Fitting a nanobody to a Streptomyces carbohydrate-binding module

An exposed patch of leucine, methionine and tryptophan offers a binder plenty of nonpolar surface, but here it came interspersed with arginines, an aspartate and a histidine. The chemical problem was how to cover the greasy groups without stripping water from their polar neighbours and giving nothing back. The target was the putative carbohydrate-binding module of a Streptomyces protein annotated under glycosyl hydrolase family 98, and the binder was a nanobody.

The target sequence was: MSDLGYDVTGDGTRPEIQLGESSWVWQRYGMSIDGKQYARGVTVHGDSSVTIALNRQCTAYDALAGVDDMTLGLGKVSFSVYADGVRLWHSGTVRGNDPAVPVHVNLTGRRTVRLVVQPHGGLLDRAALADWAESRFTCR

The starting nanobody was: EVQLVESGGGLVQPGRSLTLSCAASGFISSFNFVGWYRQAPGKQRELVAAIVGGGTYYADSVKGRFTISRDNAKNSIYLQMNSLRPEDTALYYCAAIDYARERSYWGQGTQVTVSS

The predicted pose of the binder on its target:
Amino acid sequence: MSDLGYDVTGDGTRPEIQLGESSWVWQRYGMSIDGKQYARGVTVHGDSSVTIALNRQCTAYDALAGVDDMTLGLGKVSFSVYADGVRLWHSGTVRGNDPAVPVHVNLTGRRTVRLVVQPHGGLLDRAALADWAESRFTCR
Amino acid sequence: EVQLVESGGGLVQPGRSLTLSCAASGFISSFNFVGWYRQAPGKQRELVAAIVGGGTYYADSVKGRFTISRDNAKNSIYLQMNSLRPEDTALYYCAAIDYARERSYWGQGTQVTVSS
């Protein structure tokens, strides 16, 4: 996911972030959750949605979801993975300084996936930084 | 690299006021979050007050008594603490998240002691 292009190529052979359908995404080559380092992934806000076109080319999504340590221990959020409008996975409540939650989702036959982070409260939770660390699509 | 330095702590009697200051070594206009945390001995660090975007946050234990502010021209963040109580005794830290520099910062803390 950290190596995904935005929807400027449109060739349909790789997963691509749909720019017009997505909130802010920071593609990174290093992040920290609960003091543990991860080599790559994406950082988003605690109120975010990222849409990725799969074109039925992918079978799985894997990640480690958590609140980024740069958030200074703030944030109370939940993570969800939707495919074609159906929620396939949900983290429950995840807080700053919690260990990352493993994500594994079967995407076989799916056209799109949405990675959603929802705040539990008001201003602080919306401003939190959340990570989909080691974010990886398994695709043909 | 931006550094944050707190000042204004001290020993005060209950019911009195203190103003904490946090001086940044660089421009703070890009700080998307500024806040004050405190840690009493044997306790976990807690967020006391923050400015996030255009809104403010206060912990329930300090609402109506504490006021956070920032002065971008002076590169400073403040905490006005009124009606101080013994339970406000703690080491107070200034903290910030700077999206433009892609970093977060902590100060080293200033001690506030409220005692008769």
């Amino acid at each position: 996911m950290s190596d995904l292009g935005y929807d400027v190529t449109g060739d349909g052979t790789r997963p691509e972030i749909q720019l017009g359908e997505s909130s802010w995404v920071w593609q990174r080559y290093g992040m920290s959750i609960d003091g543990k380092q991860y080599a790559r992934g994406v950082t988003v806000h605690g109120d975010s949605s990222v849409t990725i076109a799969l074109n039925r080319q992918c079978t799985a999504y894997d990640a480690l979801a958590g609140v980024d340590d740069m958030t200074l221990g703030l944030g109370k959020v939940s993570f969800s993975v939707y495919a074609d409008g159906v929620r396939l996975w949900h983290s429950g409540t995840v807080r700053g300084n919690d260990p990352a939650v493993p994500v594994h989702v079967n995407l076989t036959g799916r056209r799109t996936v949405r990675l959603v982070v929802q705040p539990h409260g008001g201003l602080l939770d919306r401003a939190a930084l959340a990570d989909w660390a080691e974010s990886r699509f398994t695709c043909r | 690299e931006v550094q944050l330095v707190e000042s204004g702590g001290g020993l005060v009697q209950p019911g009195r006021s203190l103003t904490l200051s946090c001086a940044a070594s660089g421009f703070i206009s890009s700080f998307n979050f500024v806040g004050w945390y405190r840690q009493a001995p044997g306790k976990q660090r807690e967020l006391v007050a923050a400015i996030v975007g255009g809104g403010t946050y206060y912990a329930d234990s300090v609402k109506g008594r504490f006021t956070i502010s920032r002065d971008n021209a002076k590169n400073s963040i403040y905490l006005q603490m009124n009606s101080l109580r013994p339970e406000d005794t703690a080491l107070y830290y200034c903290a910030a998240i700077d999206y433009a520099r892609e970093r977060s910062y902590w100060g080293q803390g200033t001690q506030v002691t409220v005692s008769s």

All structures and outcomes here are a structural model's predictions, plausible but untested by experiment. Residues are numbered sequentially along each chain, with no antibody numbering scheme.

At the start, target L72 was surrounded by binder F33 from CDR1, I97 and S104 from CDR3, and framework W106, while framework Y37 hydrogen-bonded to its backbone. Binder L47, V52 and Y57 covered the region around target L123 and L124, and binder Y99 and E102 reached toward target W26, H45 and L129. Each variant was made from, and compared with, the best design so far, which I call the parent sequence.

The swap Y99→N, in CDR3, came out behind in the prediction. The tyrosine had rested against target H45 and L129, and with asparagine the nanobody could not be placed reliably. A small polar amide was probably a poor substitute for nonpolar surface beside that leucine.

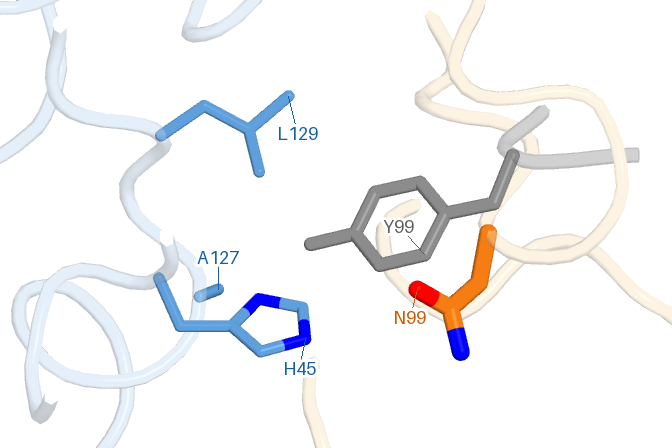
Binder Y99→N near target H45, A127 and L129, with the old side chain in gray, the new one in orange and target residues in blue. The close-ups each come from a single predicted structure, whose polar contacts are dashed; the discussion ignores those that don't recur across predictions.

I28→V, in CDR1, left the prediction about level. Neither residue made lasting contact with the target, so trimming a carbon presumably changed little at the interface. The parent sequence kept its isoleucine.

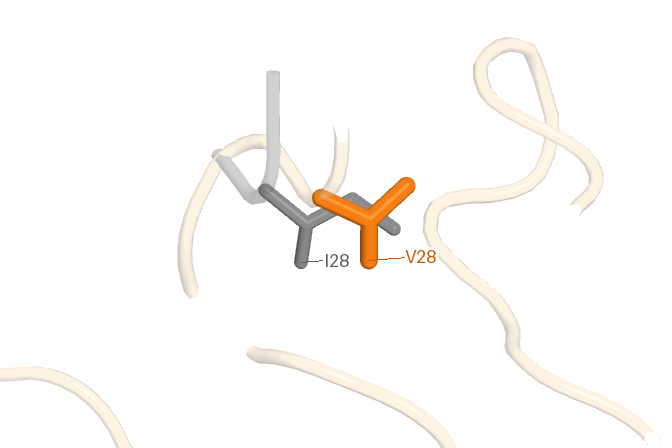
Binder I28→V, with no target residue near enough to draw.

A variant combining G55→Q in CDR2 with I97→R in CDR3 fell behind. The glycine had only grazed target L123, whereas the isoleucine had lain across target M70, T71 and L72. No dependable arrangement of the complex emerged afterwards. The charge at position 97 was the likelier culprit, although this pair alone could not establish that.

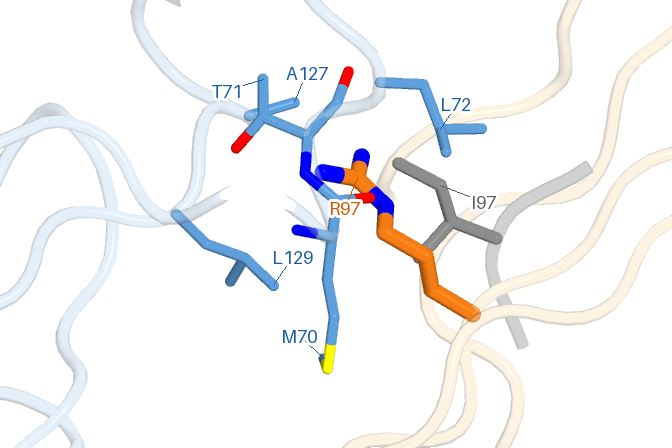
Binder I97→R with target M70, T71, L72, A127 and L129.

Together, A50→G in CDR2 and A96→F in CDR3 came out even with the parent sequence and were not kept. Position 50 lost its faint contact with target L124, and the phenylalanine, for all its size, only brushed target L72 as the alanine had. Elsewhere, binder F33 let go of target L72 and binder Y99 of target H45, suggesting that those particular contacts were dispensable.

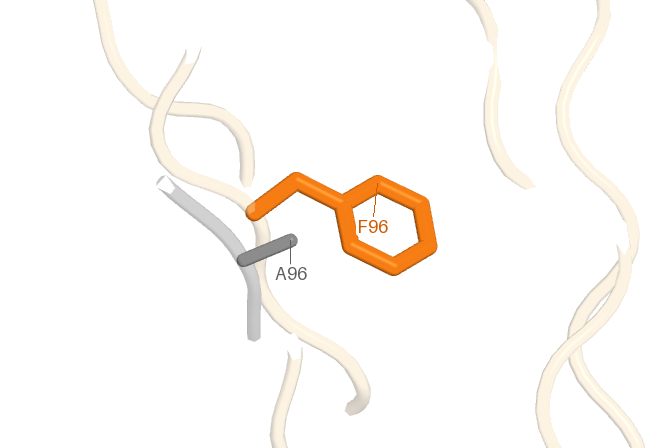
Binder A96→F, with no target residue within drawing distance.

On its own, I97→R came out behind in the prediction. The isoleucine's contacts with target M70, T71 and L72 again gave way to an uncertain placement, so this swap did harm without any help from position 55. I would infer that a long, charged side chain was costly to bury against that largely nonpolar stretch.

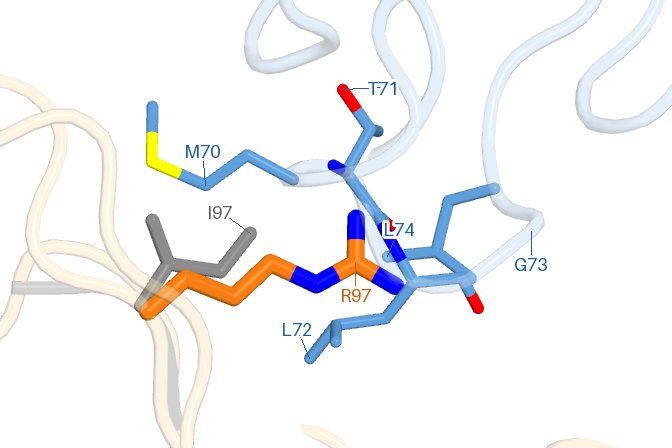
Binder I97→R laid onto the earlier design's pose, with target M70, T71, L72, G73 and L74.

The prediction hardly moved with G55→P. The glycine's glancing contact with target L123 disappeared, and proline formed no stable replacement. Since proline sharply restricts the backbone, CDR2 apparently did not need glycine's flexibility here. The parent sequence stayed as it was.

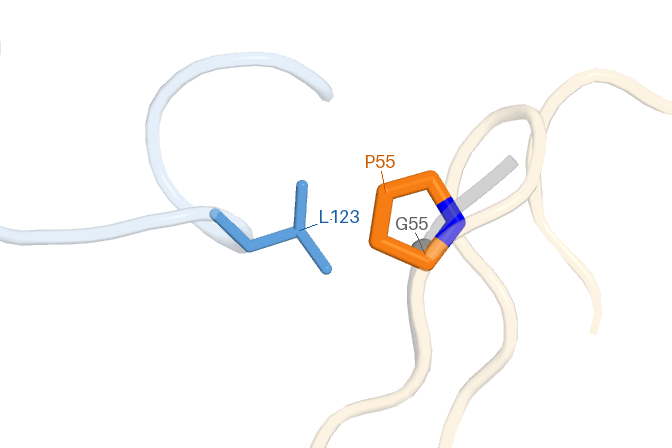
Binder G55→P beside target L123.

R103→I, in CDR3, put the variant behind. The arginine had only skimmed target M70, yet with isoleucine the model could not settle on a binding geometry. The contacts do not explain this result, though an effect on the shape of the loop is possible.

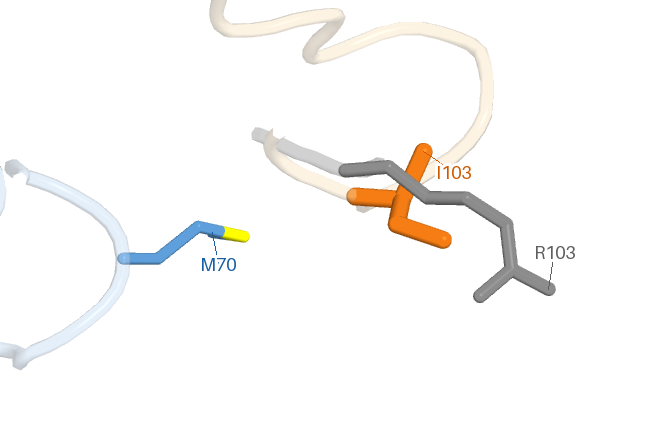
Binder R103→I beside target M70.

Pairing R103→M with its CDR3 neighbour S104→Y also came out behind. The serine had been tucked against target M70 and L72, with the arginine at the fringe, and the new complex was too uncertain to read. A tyrosine ring may have crowded the serine's space, but the two swaps could not be separated.

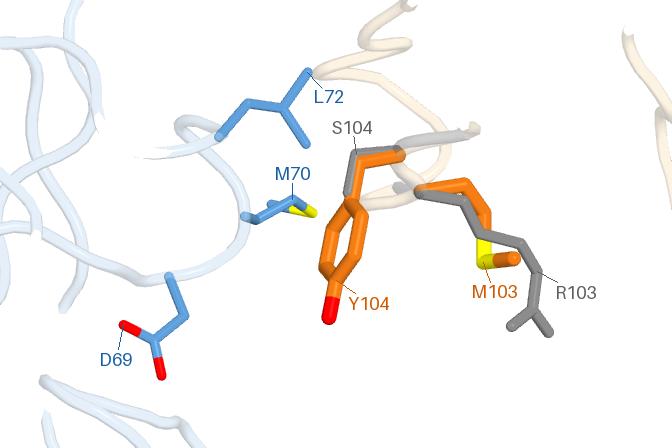
Binder S104→Y and R103→M laid onto the earlier design's pose, with target D69, M70 and L72.

The single swap S104→L trailed the parent sequence in the prediction. Leucine would seem a natural partner for target M70 and L72, which the serine had touched, but the nanobody no longer docked convincingly. The likely limit was room, since even a chemically matched side chain can hold two surfaces apart.

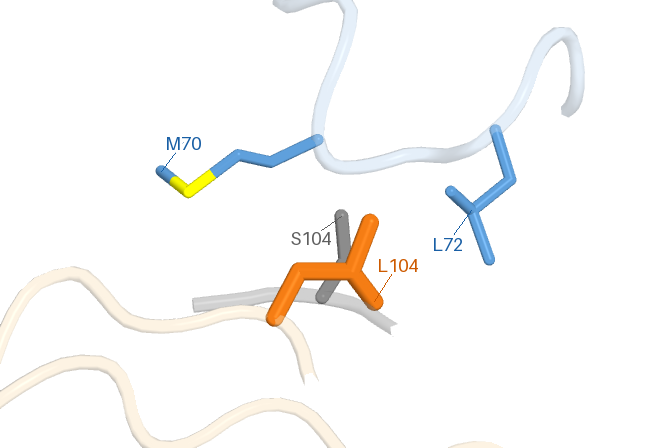
Binder S104→L with target M70 and L72.

G54→D, in CDR2, came out ahead in the prediction and became part of the parent sequence. Neither the glycine nor the aspartate held a consistent contact with the target in this comparison, so the contacts offered no explanation. The aspartate might have restricted the loop or improved longer-range electrostatics.

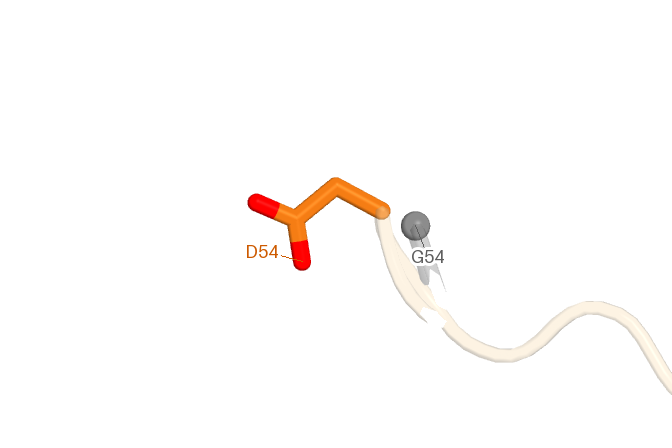
Binder G54→D, with no target residue close enough to show.

With D98→S and E102→L, both in CDR3, the variant came out far ahead, and both swaps were carried forward. Position 98 had no persistent target contact before or after. In the parent sequence, E102 had leaned on target W26 and hydrogen-bonded to it. Leucine gave up that bond but spread across target W26, R28 and M70. Meanwhile binder Y99 gained a hydrogen bond to the backbone of target R126, and binder F33 lost its contact with target L72.

Leucine plausibly suited a surface built from an indole ring, a methionine and an arginine, whose side chain has a hydrocarbon stem. Still, the swaps arrived together and each removed a negative charge, so neither could claim the gain alone.

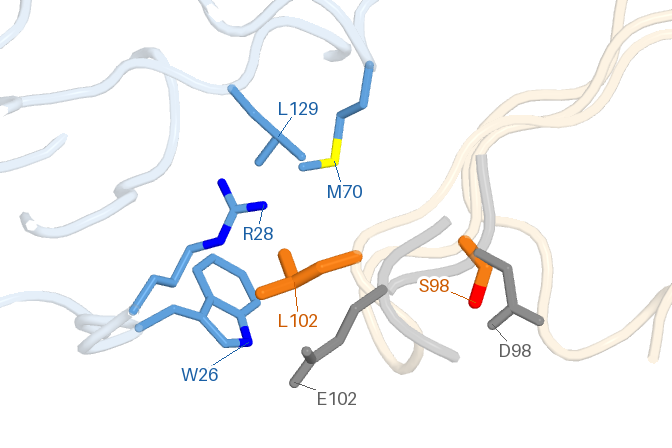
Binder E102→L and D98→S with target W26, R28, M70 and L129.

Y57→W, in CDR2, finished level with the new parent sequence and was not retained. Tryptophan lay against target L124 just as tyrosine had, and the larger ring seemed to find nothing more to cover.

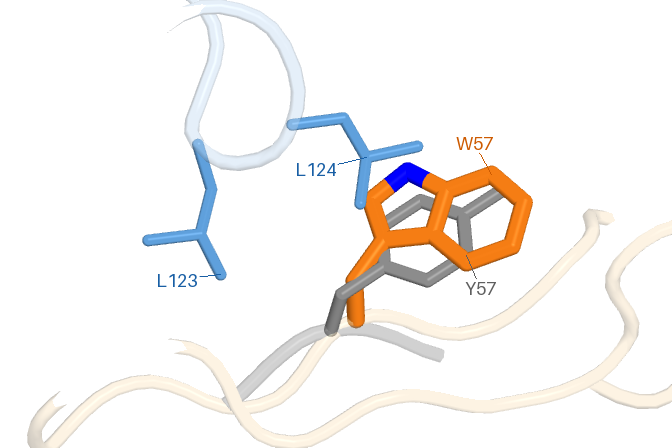
Binder Y57→W near target L123 and L124.

At the same position, Y57→R came out behind in the prediction. Arginine still reached target L124, so no lost contact accounted for the result. Given that tyrosine and tryptophan performed alike, a broad aromatic face was probably a better cover for that leucine than a flexible, charged chain.

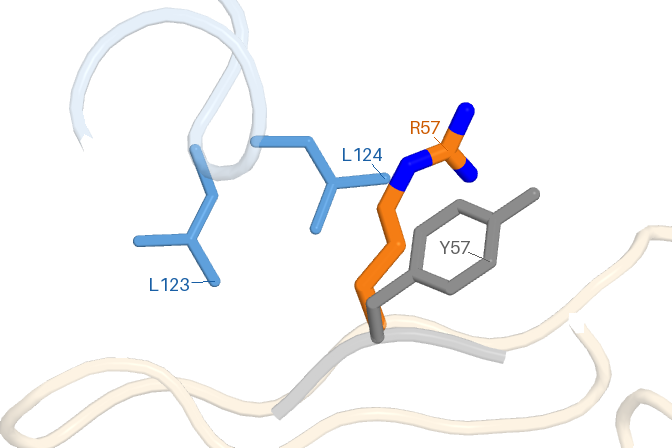
Binder Y57→R near target L123 and L124.

The CDR3 pair A96→L and L102→I landed behind the parent sequence. Position 96 lost its marginal contact with target L72, while isoleucine at 102 met target W26, R28 and M70 as leucine had. The contacts changed too little to explain the outcome. Branching closer to the backbone at 102 could have altered the fit, but neither swap was tested alone.

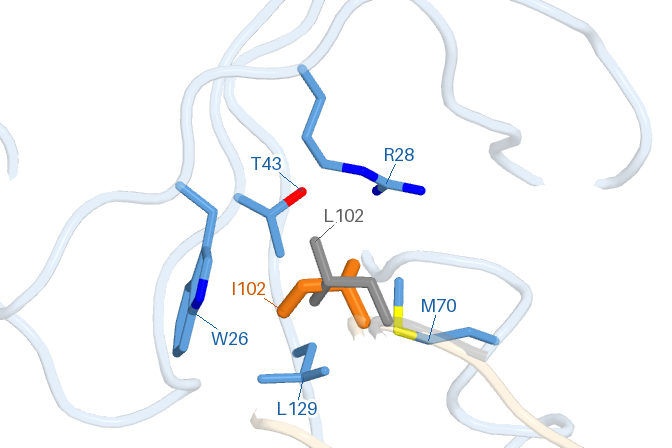
Binder L102→I with target W26, R28, T43, M70 and L129.

Combining G55→S with S104→G made no real difference to the prediction, and neither was kept. Serine at 55 settled against target L123, where glycine had only brushed L123 and R126. At 104, serine had nestled against target M70 and L72 and hydrogen-bonded to the M70 backbone, whereas glycine scarcely reached either. Binder Y99 also lost its bond to the backbone of target R126. A gain at 55 may have offset these losses, or smallness at 104 may have mattered more than the hydroxyl.

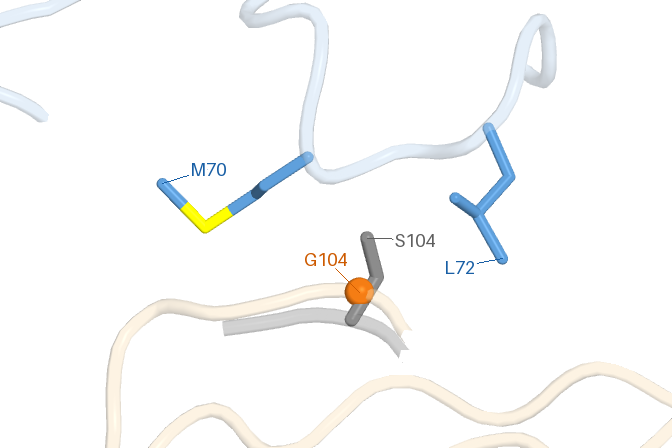
Binder S104→G with target M70 and L72.

A variant carrying Y57→K and S104→E came out far behind. The tyrosine's contact with target L124 and the serine's hold on target M70 and L72 gave way to a complex that could not be modelled with any assurance. Both swaps brought charge to nonpolar surface, echoing arginine at 57, and glutamate added bulk at 104, as leucine had. Either or both could have been responsible.

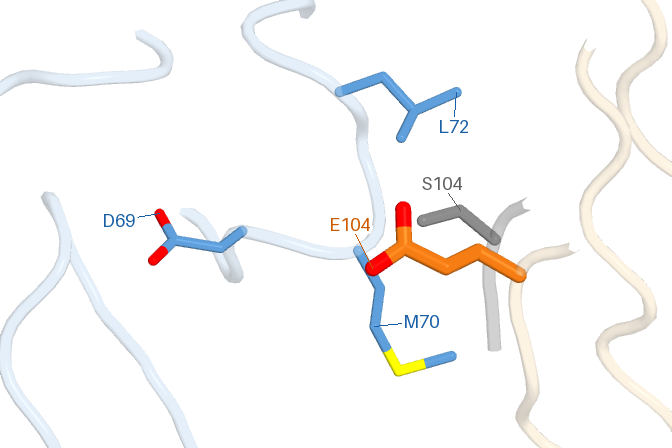
Binder S104→E with target D69, M70 and L72.

Y99→V moved the design ahead in the prediction and entered the parent sequence. The tyrosine had contacted target W26, H45 and L129 and hydrogen-bonded to the backbone of target R126 and A127. Valine kept only W26 and L129, but binder F33 now met target A127 and binder V52 met target R126. A compact side chain may have let the neighbouring loops close in. Asparagine had also been small, albeit in an earlier parent sequence, so nonpolar character probably mattered along with size.

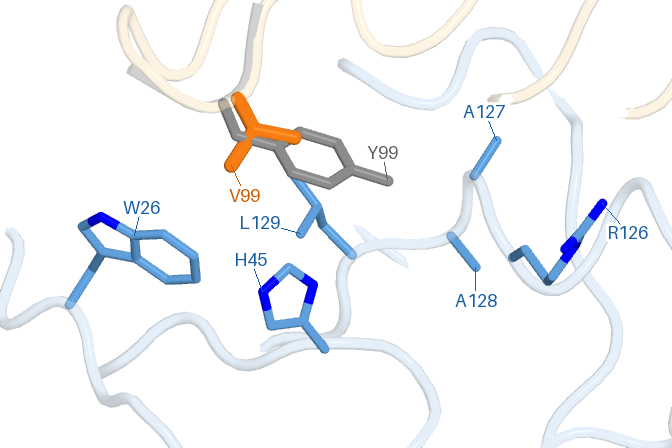
Binder Y99→V with target W26, H45, R126, A127, A128 and L129.

L102→S left the variant far behind in the prediction. Serine stayed in touch with target W26 but lost the leucine's contacts with target R28 and M70. The damage spread, as binder V99 parted from target W26 and binder V52 from target R126. This single swap suggested that leucine's nonpolar bulk both covered its own patch and helped seat the rest of the interface.

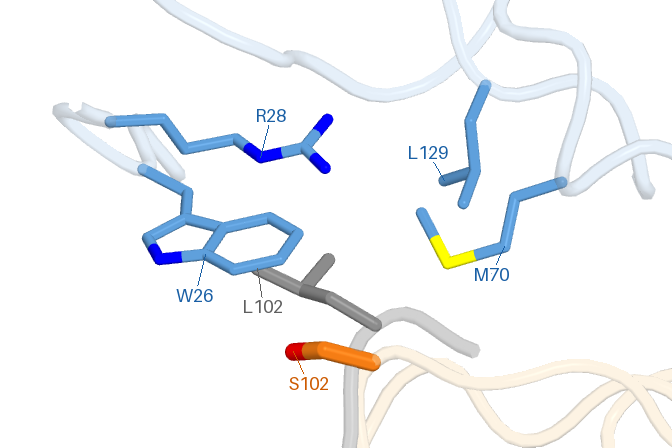
Binder L102→S with target W26, R28, M70 and L129.

The best design overall carried G54→D, D98→S, Y99→V and E102→L. It came out far ahead of the starting nanobody in the prediction, with moderate confidence in its modelled interface. In that complex, binder D54 formed a salt bridge with target R126, a possible rationale for the aspartate that had not been evident when it was introduced.

Its sequence was: EVQLVESGGGLVQPGRSLTLSCAASGFISSFNFVGWYRQAPGKQRELVAAIVGDGTYYADSVKGRFTISRDNAKNSIYLQMNSLRPEDTALYYCAAISVARLRSYWGQGTQVTVSS

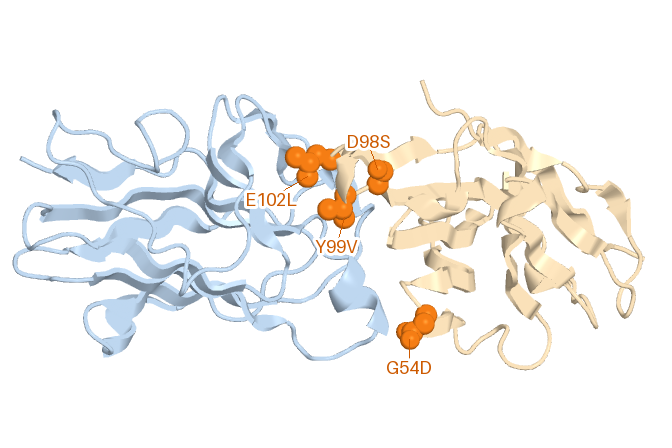
The whole final complex, with the target in pale blue, the binder in pale orange and the side chains that differ from the start as orange spheres.

What the predictions favored against this target was nonpolar coverage of the appropriate size, especially from CDR3. That meant isoleucine at binder 97 against target T71 and L72, a compact valine at 99 against target W26 and L129, and leucine at 102 across target W26, R28 and M70. Binder 104 was best kept small, with serine able to bond to the backbone of target M70. In CDR2, the predictions favored an aromatic ring at 57 over target L124 and an aspartate at 54 near target R126. Binder F33, Y37, L47, V52 and W106 completed the modelled interface but were never varied.

The predictions argued against arginine at binder 57 or 97, small polar residues at 99 or 102, and bulk at 104. They also favored leaving binder R103 alone, despite its slight contact with the target. Extra size or hydrophobicity was no benefit in itself, and seemed to help only where the target offered both a nonpolar surface and room to reach it.